Designing a minibinder against a PRC-barrel domain protein

The site on this PRC-barrel domain-containing protein from Erythrobacteraceae posed a mixed chemical problem. Its strands and loops set hydrophobic side chains among aspartates, glutamates and arginines, so a binder had to cover nonpolar surface without stranding charged groups away from water. All structures and outcomes here were computed rather than measured, with binding judged from models of the complex.

Target sequence: MTDTHDRFDELEDLGHWQLVNHEQDIRGFPVMDQTGKSYGTIKDLLVDKTKEHVAAVRLDDGRMVAASNLEIRNREVIYHNDGAASRMDYARVRRPD

Starting design, an 87-residue minibinder: NLLEEEGLSPEERERRNLRAVRLAIRWIKRLKRAKKKGNERKIKRALGIIFILMEEMTPASRRFIFRLMKRMGVGEFLPYLVFPPNQ

A model of the two together, with the target as the first chain:
Amino acid sequence: MTDTHDRFDELEDLGHWQLVNHEQDIRGFPVMDQTGKSYGTIKDLLVDKTKEHVAAVRLDDGRMVAASNLEIRNREVIYHNDGAASRMDYARVRRPD
Amino acid sequence: NLLEEEGLSPEERERRNLRAVRLAIRWIKRLKRAKKKGNERKIKRALGIIFILMEEMTPASRRFIFRLMKRMGVGEFLPYLVFPPNQ
Repeated sequence: MTDTHDRFDELEDLGHWQLVNHEQDIRGFPVMDQTGKSYGTIKDLLVDKTKEHVAAVRLDDGRMVAASNLEIRNREVIYHNDGAASRMDYARVRRPD
Repeated sequence: NLLEEEGLSPEERERRNLRAVRLAIRWIKRLKRAKKKGNERKIKRALGIIFILMEEMTPASRRFIFRLMKRMGVGEFLPYLVFPPNQ
């Protein structure tokens, strides 16, 4: 039986995938928690090819944060340690034609 | 149907957990090789994959993976997999 878990082997930067909603391109946005503590800026979006959404982000210092913990606001992203609203609707992607 | 997709059956959840552990072990071995060769791109790729696999694990399995990474000489990368890094 071949390895049917290859979707985990295909986690990668956004690359040629397109965000369905271009306003959800949060690269360059600062990440803060609700107390205002800064965690850096978003460098890359990590795509789960099977689920066709952004599964995580990578910060400028290499740390990764699950998309389910992020809330997108105007020009900033808020980290929630107990999970955030919009977890399942965050940043859908599609392959271009 | 989101609750169904998030592993509602205990048996389905445990199957996903064990599969994620097996795949993570393979990627930890790849991470170790990438570290030995100094290949930063492959290090970042392996860490991203391990991170996503750990999201599908039970807490006990995550602790096992942390211990395994330390034993295999790649424990220095654990801060990239835990957020926030300090409690």

In the starting model, the binder's second helix laid I49, F51, I52 and L53 against a patch of the target that included F8, A55, A56, M64, V65 and A66. Binder Y80, in the fourth helix, ran alongside target G62 to M64, and the loop after it reached target Y39 and Y79. A script chose the substitutions, all in the binder, and each trial was compared with the working design, the best found up to that point.

1. The predicted affinity of the L81K, F83M variant came out far behind that of the starting design. Binder F83 had nestled among target Y39, L59, R63, V65 and Y79, while L81 only grazed target M64. The variant could not be placed reliably on the target. Losing a flat ring from that largely hydrophobic cluster was a plausible cause, but the new lysine could also have contributed.

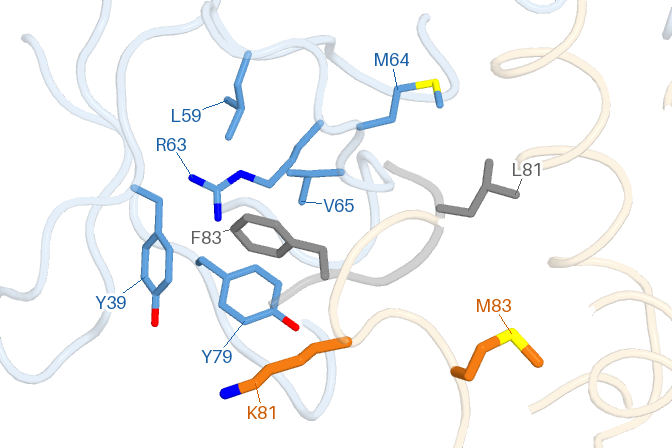
F83M and L81K laid onto the earlier design's pose near target Y39, M64 and Y79, with old side chains gray, new ones orange and target residues blue. These views use one predicted model apiece and draw its polar contacts as dashes; the text goes by what most predictions agree on, which may be fewer bonds.

2. Taken together, I52M, E55D, E56M and P84L appeared to disfavor binding strongly in the model. Binder I52 had rested on target F8 and A55, and P84 on target Y39 and Y79, while the glutamates lay at the fringe. Replacing proline could have loosened the loop, but no dependable complex emerged and the four effects could not be separated.

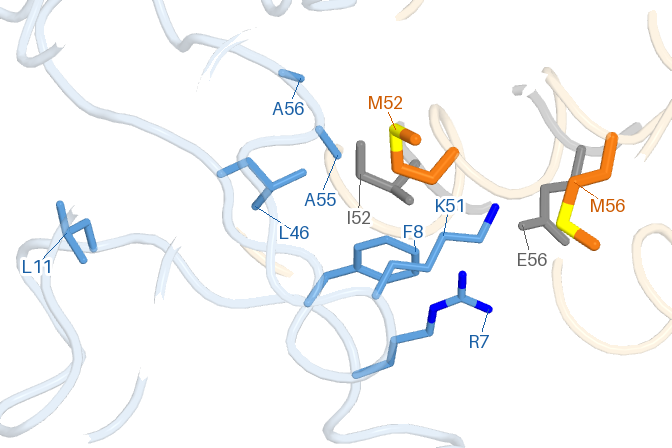
I52M and E56M near target R7, F8, L46 and A55.

3. R45N with Y80S was predicted to be unfavorable. Binder R45 had hydrogen-bonded to the backbone of target D9. Binder Y80 had lain against target G62 and R63, with a main-chain hydrogen bond to target M64. The variant's position was uncertain. Serine could in principle keep that main-chain bond, but both replacements were shorter and probably covered less of the target.

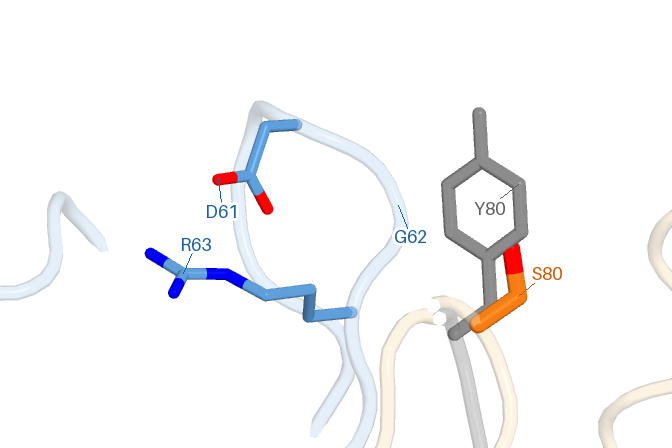
Y80S laid onto the earlier design's pose beside target D61, G62 and R63.

4. The modeled complex suggested that N1S, L3S, K44R and L47M greatly tightened binding, and this variant became the working design. Binder K44 had made a backbone hydrogen bond with target R58. R44 instead formed salt bridges with target E10 and D13 while lying against R58, despite their like charges. Arginine's broad guanidinium group suits neighboring carboxylates, which made it the likeliest contributor, though it was not tested alone. Binder positions 1 and 3 made no lasting contact, and position 47 lost its light touch on target M64. As the binder resettled, its R41 gained a salt bridge with target D13, and its L23 and L53 left target H5 and F8, respectively.

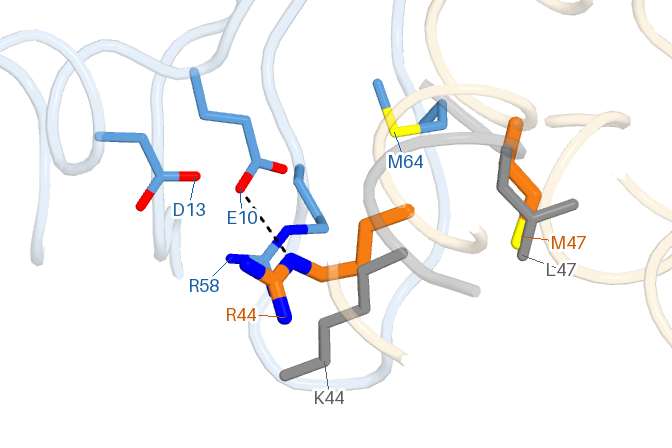
K44R and L47M with target E10, D13, R58 and M64.

5. With R19Y and R41Y, the binder was expected to bind far more weakly than the working design. Binder R41 had paired with target D9 and D13, whereas Y41 found no lasting partner, and Y19 only brushed target H5 and F8. The binder moved, gaining hydrophobic contacts with target F8 and L11 but losing the salt bridge from its R44 to target E10. The added packing apparently could not replace the lost charge pairing.

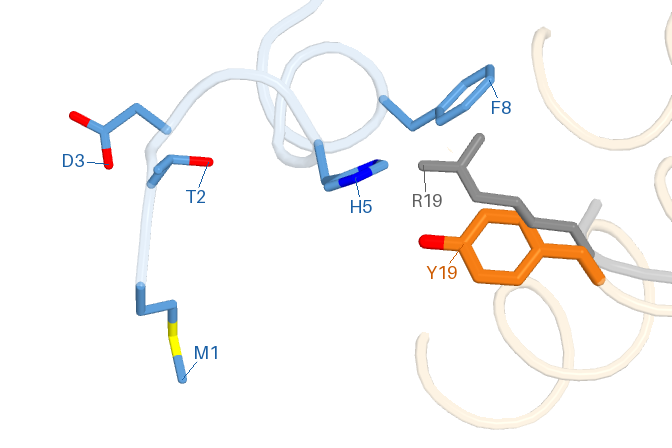
R19Y near target D3, H5 and F8.

6. The combination R30E, R44G, F51Y and F83Y gave a much looser predicted hold on the target, with no trustworthy arrangement. Glycine removed the side chain that had bridged target E10 and D13, and E30 reversed a charge near target H5. Binder F51 had covered target A56, M64, V65 and A66, so both tyrosines brought hydroxyls to largely nonpolar surroundings. Any of these could have been costly.

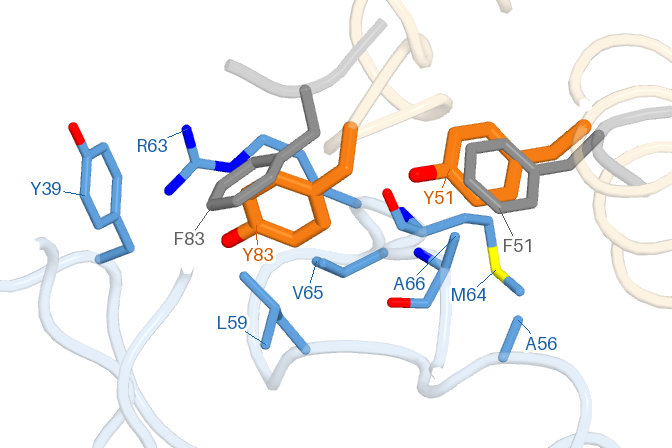
F83Y and F51Y laid onto the earlier design's pose among target Y39, A56, L59, M64, V65 and A66.

7. The computed affinity of the E4M, R19L, I52F, E56M variant fell far below that of the working design. Binder E4 had formed a salt bridge with target K51, and I52 had fitted against target F8, L46 and A55. Binder R19 and E56 had no regular partners. The new complex was too uncertain to read, leaving the lost salt bridge and crowding by a rigid ring as possible explanations.

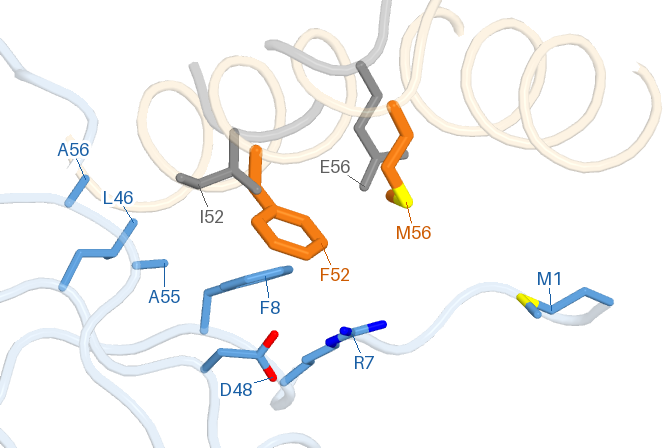
I52F and E56M near target F8, L46, A55 and A56.

8. As a pair, R44N and F83M appeared to weaken modeled binding greatly. Binder N44 still touched target R58 but, being short and neutral, made no salt bridges with target E10 and D13. Binder M83 kept target Y39, V65 and Y79, yet lost L59, R63 and the backbone hydrogen bond with Y79. Both regions gave up contacts, so neither substitution could take all the blame.

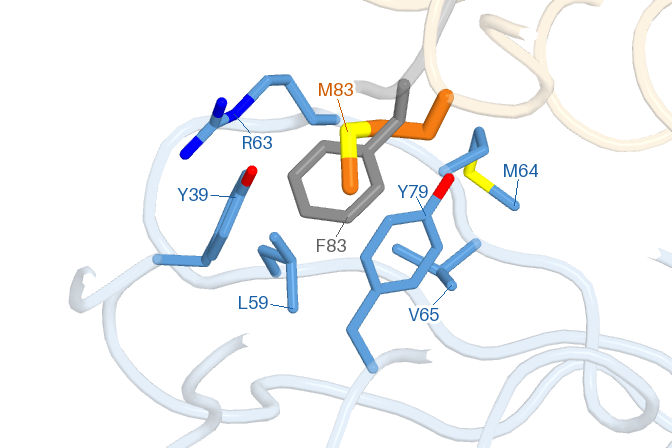
F83M among target Y39, L59, R63, V65 and Y79.

9. K42R with Y80F was predicted to be favorable, and both were carried into the working design. Binder position 42 stayed off the target. F80 kept the tyrosine's contacts with target D61, G62 and R63 and its main-chain bond to target M64, suggesting that the hydroxyl was dispensable. The unchanged contacts did not explain the gain.

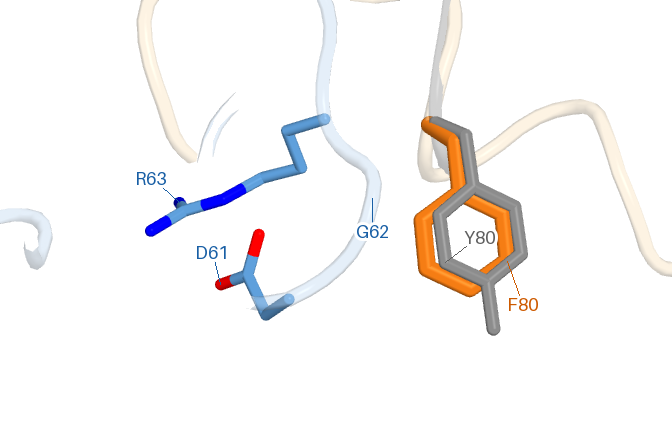
Y80F beside target D61, G62 and R63.

10. Modeling suggested that S3N, M47A, F80Y and P85W greatly loosened binding, and it left the binder's position unresolved. Binder S3 and M47 had only skimmed target R87 and G62, respectively, while P85 had rested on target Y39. A bulky tryptophan there might have disturbed the loop. The return to tyrosine at 80 undid part of the previous gain's change, but its share was unknown.

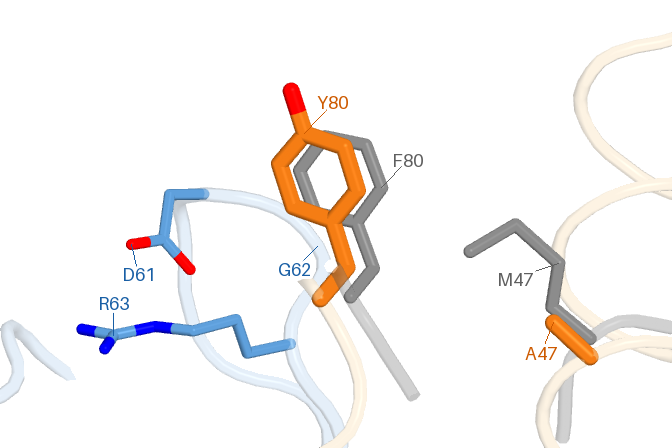
F80Y and M47A near target D61, G62 and R63.

11. A binder carrying L2D and I52W was expected to bind far more weakly than the working design, and no credible complex was found. Binder L2 had made no lasting contact, so suspicion fell on position 52. As with phenylalanine in trial 7, a rigid aromatic group may have fitted poorly against target F8, L46 and A55.

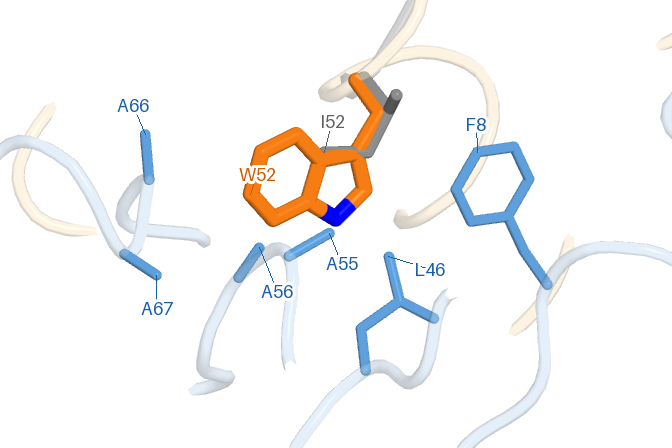
I52W laid onto the earlier design's pose near target F8, L46, A55 and A56.

12. R44H and F51M left the predicted hold on the target looser. Binder H44 gave up the salt bridges with target E10 and D13, instead touching target G62 and hydrogen-bonding to its backbone. Binder M51 kept target M64, V65 and A66 but lost A56. The binder also shifted, breaking the link from its R41 to target D9. Histidine, shorter and usually neutral, seemed a poor match for the acidic patch.

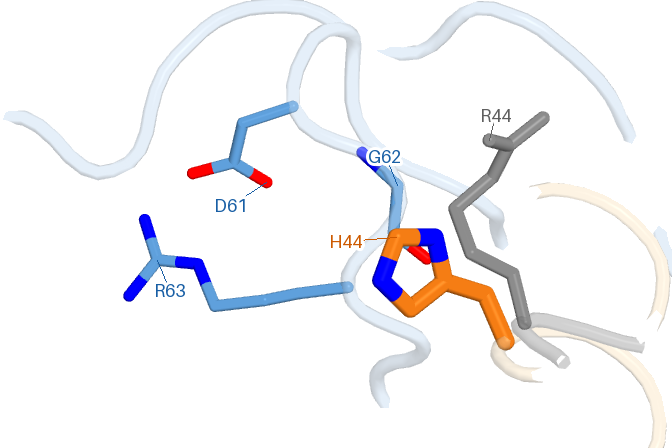
R44H near target D61, G62 and R63, with the old binder laid onto the new pose.

13. The predicted affinity of the R41L, I52Y variant trailed the working design's by a wide margin. Leucine could not reproduce the salt bridges from binder R41 to target D9 and D13, and tyrosine again put a ring against target F8, L46 and A55. With no reliable placement, either explanation remained possible.

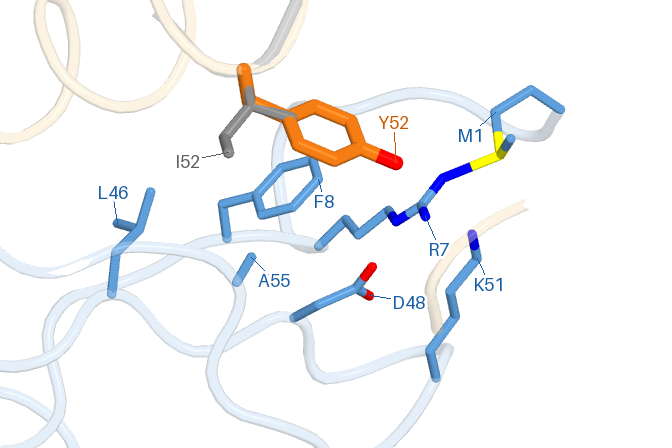
I52Y laid onto the earlier design's pose near target F8, L46 and A55.

14. Together, L2I, R44K, R45K and E56K appeared to disfavor binding heavily, and the model gave no dependable complex. Binder R44 had paired with target E10 and D13, while R45 had paired with target D9 and hydrogen-bonded to the backbone of target H5 and F8. Lysine kept the charge, so arginine's wider hydrogen-bonding reach may have mattered. Binder L2 and E56 had no regular contacts, though the charge reversal at 56 could also have hurt.

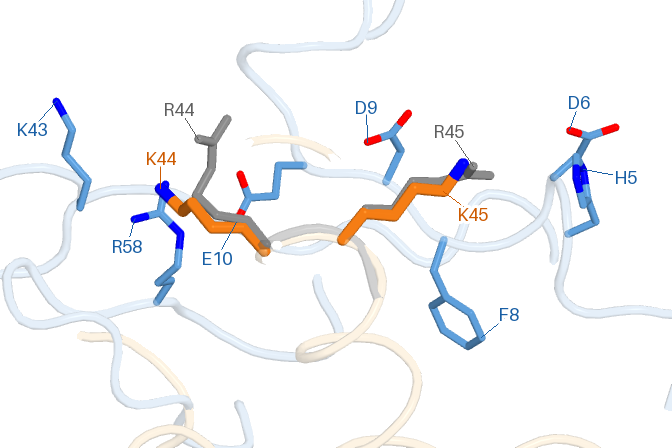
R45K and R44K laid onto the earlier design's pose near target H5, F8, D9, E10 and R58.

15. The set S1H, S3L, R44Q and F80Y was computed to be highly unfavorable. Binder Q44 hydrogen-bonded to target R58 but lost the salt bridges with target E10 and D13. Binder Y80 no longer touched target D61, and positions 1 and 3 stayed clear of the target. The binder slid, parting its R41 from target D9. Much as in trials 8 and 12, polarity alone seemed insufficient at position 44.

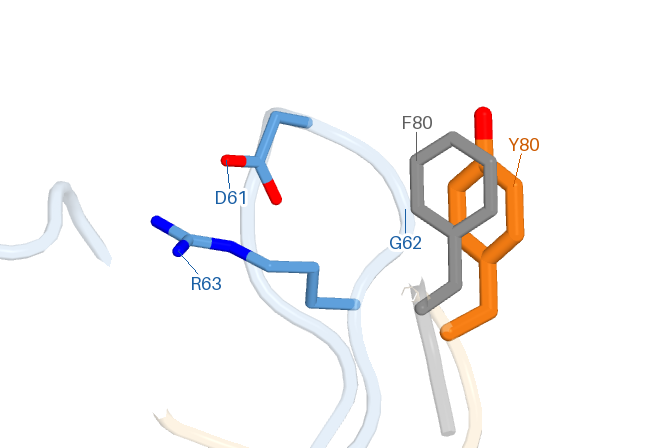
F80Y beside target D61, G62 and R63.

16. The modeled complex suggested that F51M with P85A left binding about unchanged, and the working design was kept. Binder M51 touched target M64 and A66 but lost A56 and V65. Binder A85 left target Y39 and hydrogen-bonded through the backbone with target N81. In the adjusted complex, binder E55 gained a hydrogen bond to target S68, while R44 and R45 lost salt bridges with target D13 and D9, respectively. Gains and losses may have canceled, which hinted that R44H was the costlier substitution in trial 12.

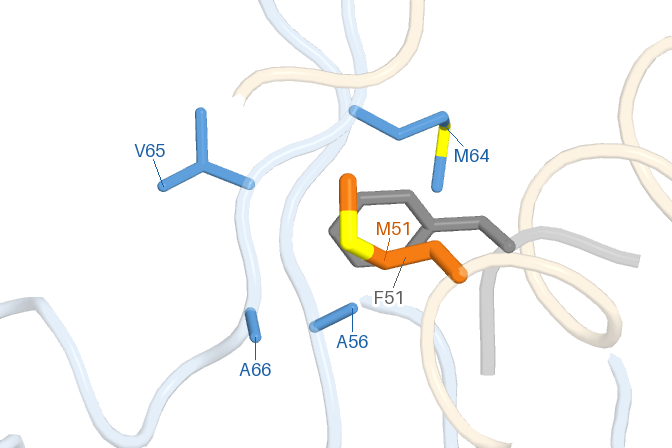
F51M against target A56, M64, V65 and A66.

17. With R19S and R41K, the binder was expected to bind more weakly than the working design. Binder position 19 was out of contact before and after. K41 still lay against target D13 but formed neither of arginine's salt bridges with target D9 and D13. A new bridge from binder R45 to target D6 apparently did not compensate, again suggesting that charge needed the right geometry.

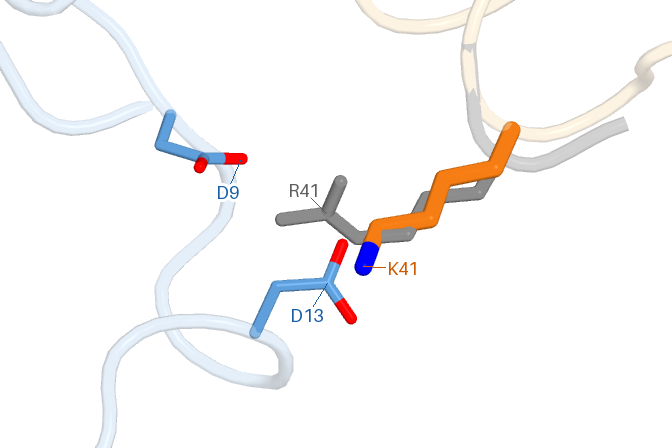
R41K beside target D9 and D13.

18. R30H and G48Y made the predicted hold on the target much looser. Binder position 30 lost its slight contact with target H5. Binder G48 had lain just at the edge of target L46 and M64, whereas Y48 pressed against both and hydrogen-bonded to target E10 and R58. However, the binder moved, and its R44 lost target D13 while its R45 lost the backbone of target F8. The large ring probably won its contacts by displacing its neighbors.

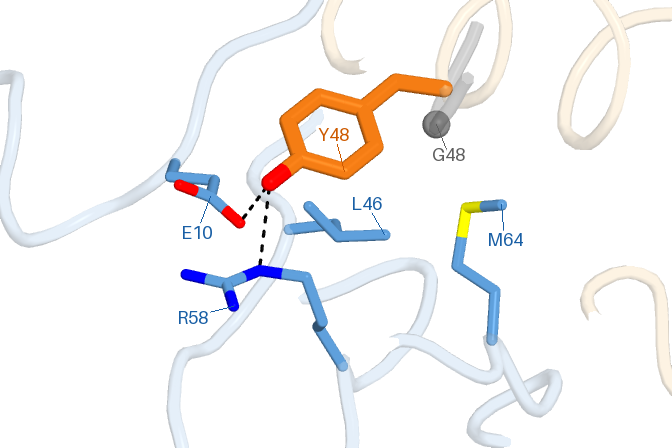
G48Y among target E10, L46, R58 and M64.

19. The predicted affinity of the I49N, I52M variant came out ahead, making it the working design. Binder N49 stayed against target F8 and added a hydrogen bond to its backbone, which isoleucine's side chain could not offer. Binder M52 kept target F8, L46 and A55, perhaps because a flexible chain could adapt where rings could not. Binder R41 gained a bond to the backbone of target D13, although R45 lost its bonds to the backbone of target H5 and F8. Neither substitution was isolated, but the result suggested that I52M alone did not account for trial 2.

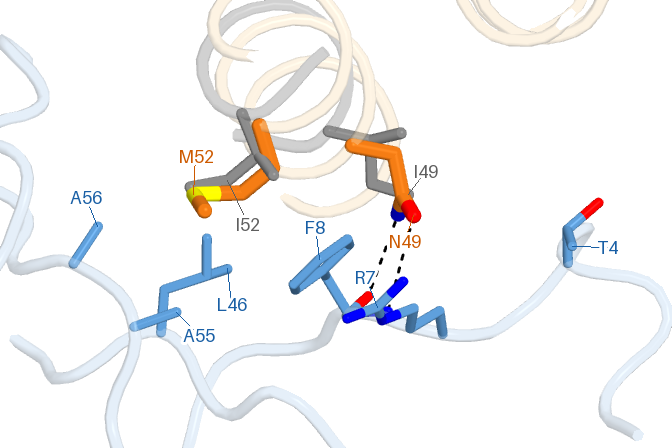
I52M and I49N near target F8, L46, A55 and A56.

The best design overall came from trial 19 and carried N1S, L3S, K42R, K44R, L47M, I49N, I52M and Y80F. Its interface was modeled with confidence, and its predicted binding was far better than that of the starting design.

Final sequence: SLSEEEGLSPEERERRNLRAVRLAIRWIKRLKRAKKKGNERRIRRAMGNIFMLMEEMTPASRRFIFRLMKRMGVGEFLPFLVFPPNQ

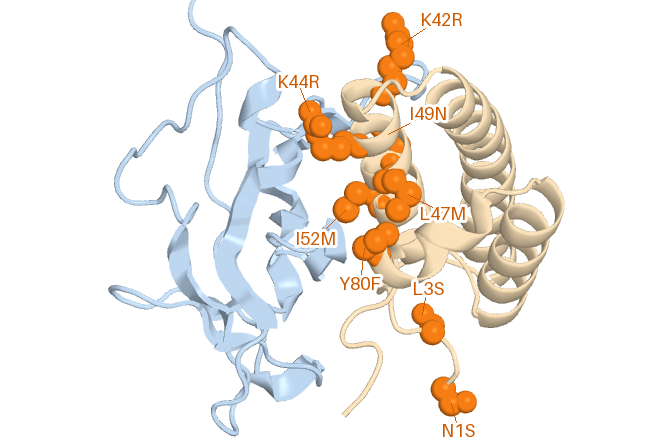
The whole final complex, with the target pale blue, the binder pale orange and side chains that differ from the start as orange spheres.

For this target, the predictions favored arginines at binder positions 41, 44 and 45, facing target D9, E10 and D13. The evidence was strongest at 41 and 44, where every variant that replaced arginine fared worse, even with lysine, although other substitutions always came along.

In the hydrophobic center, they favored methionine or isoleucine at binder 52 against target F8, L46 and A55, with asparagine at 49 reaching the backbone of target F8. Phenylalanine at binder 51 covered target A56 and M64 to A66, and methionine there was tolerated in one combination. Farther along, they favored phenylalanine at binder 80 beside target D61 to R63, keeping the main-chain bond to target M64, and at 83 among target Y39, L59, R63, V65 and Y79. Binder W27 and R30 against target H5, and P84 against target Y79, completed the modeled interface.

The predictions argued against aromatic rings at binder 52, a bulky residue at 48, replacing F83, and trading the salt bridges at the acidic patch for extra packing elsewhere.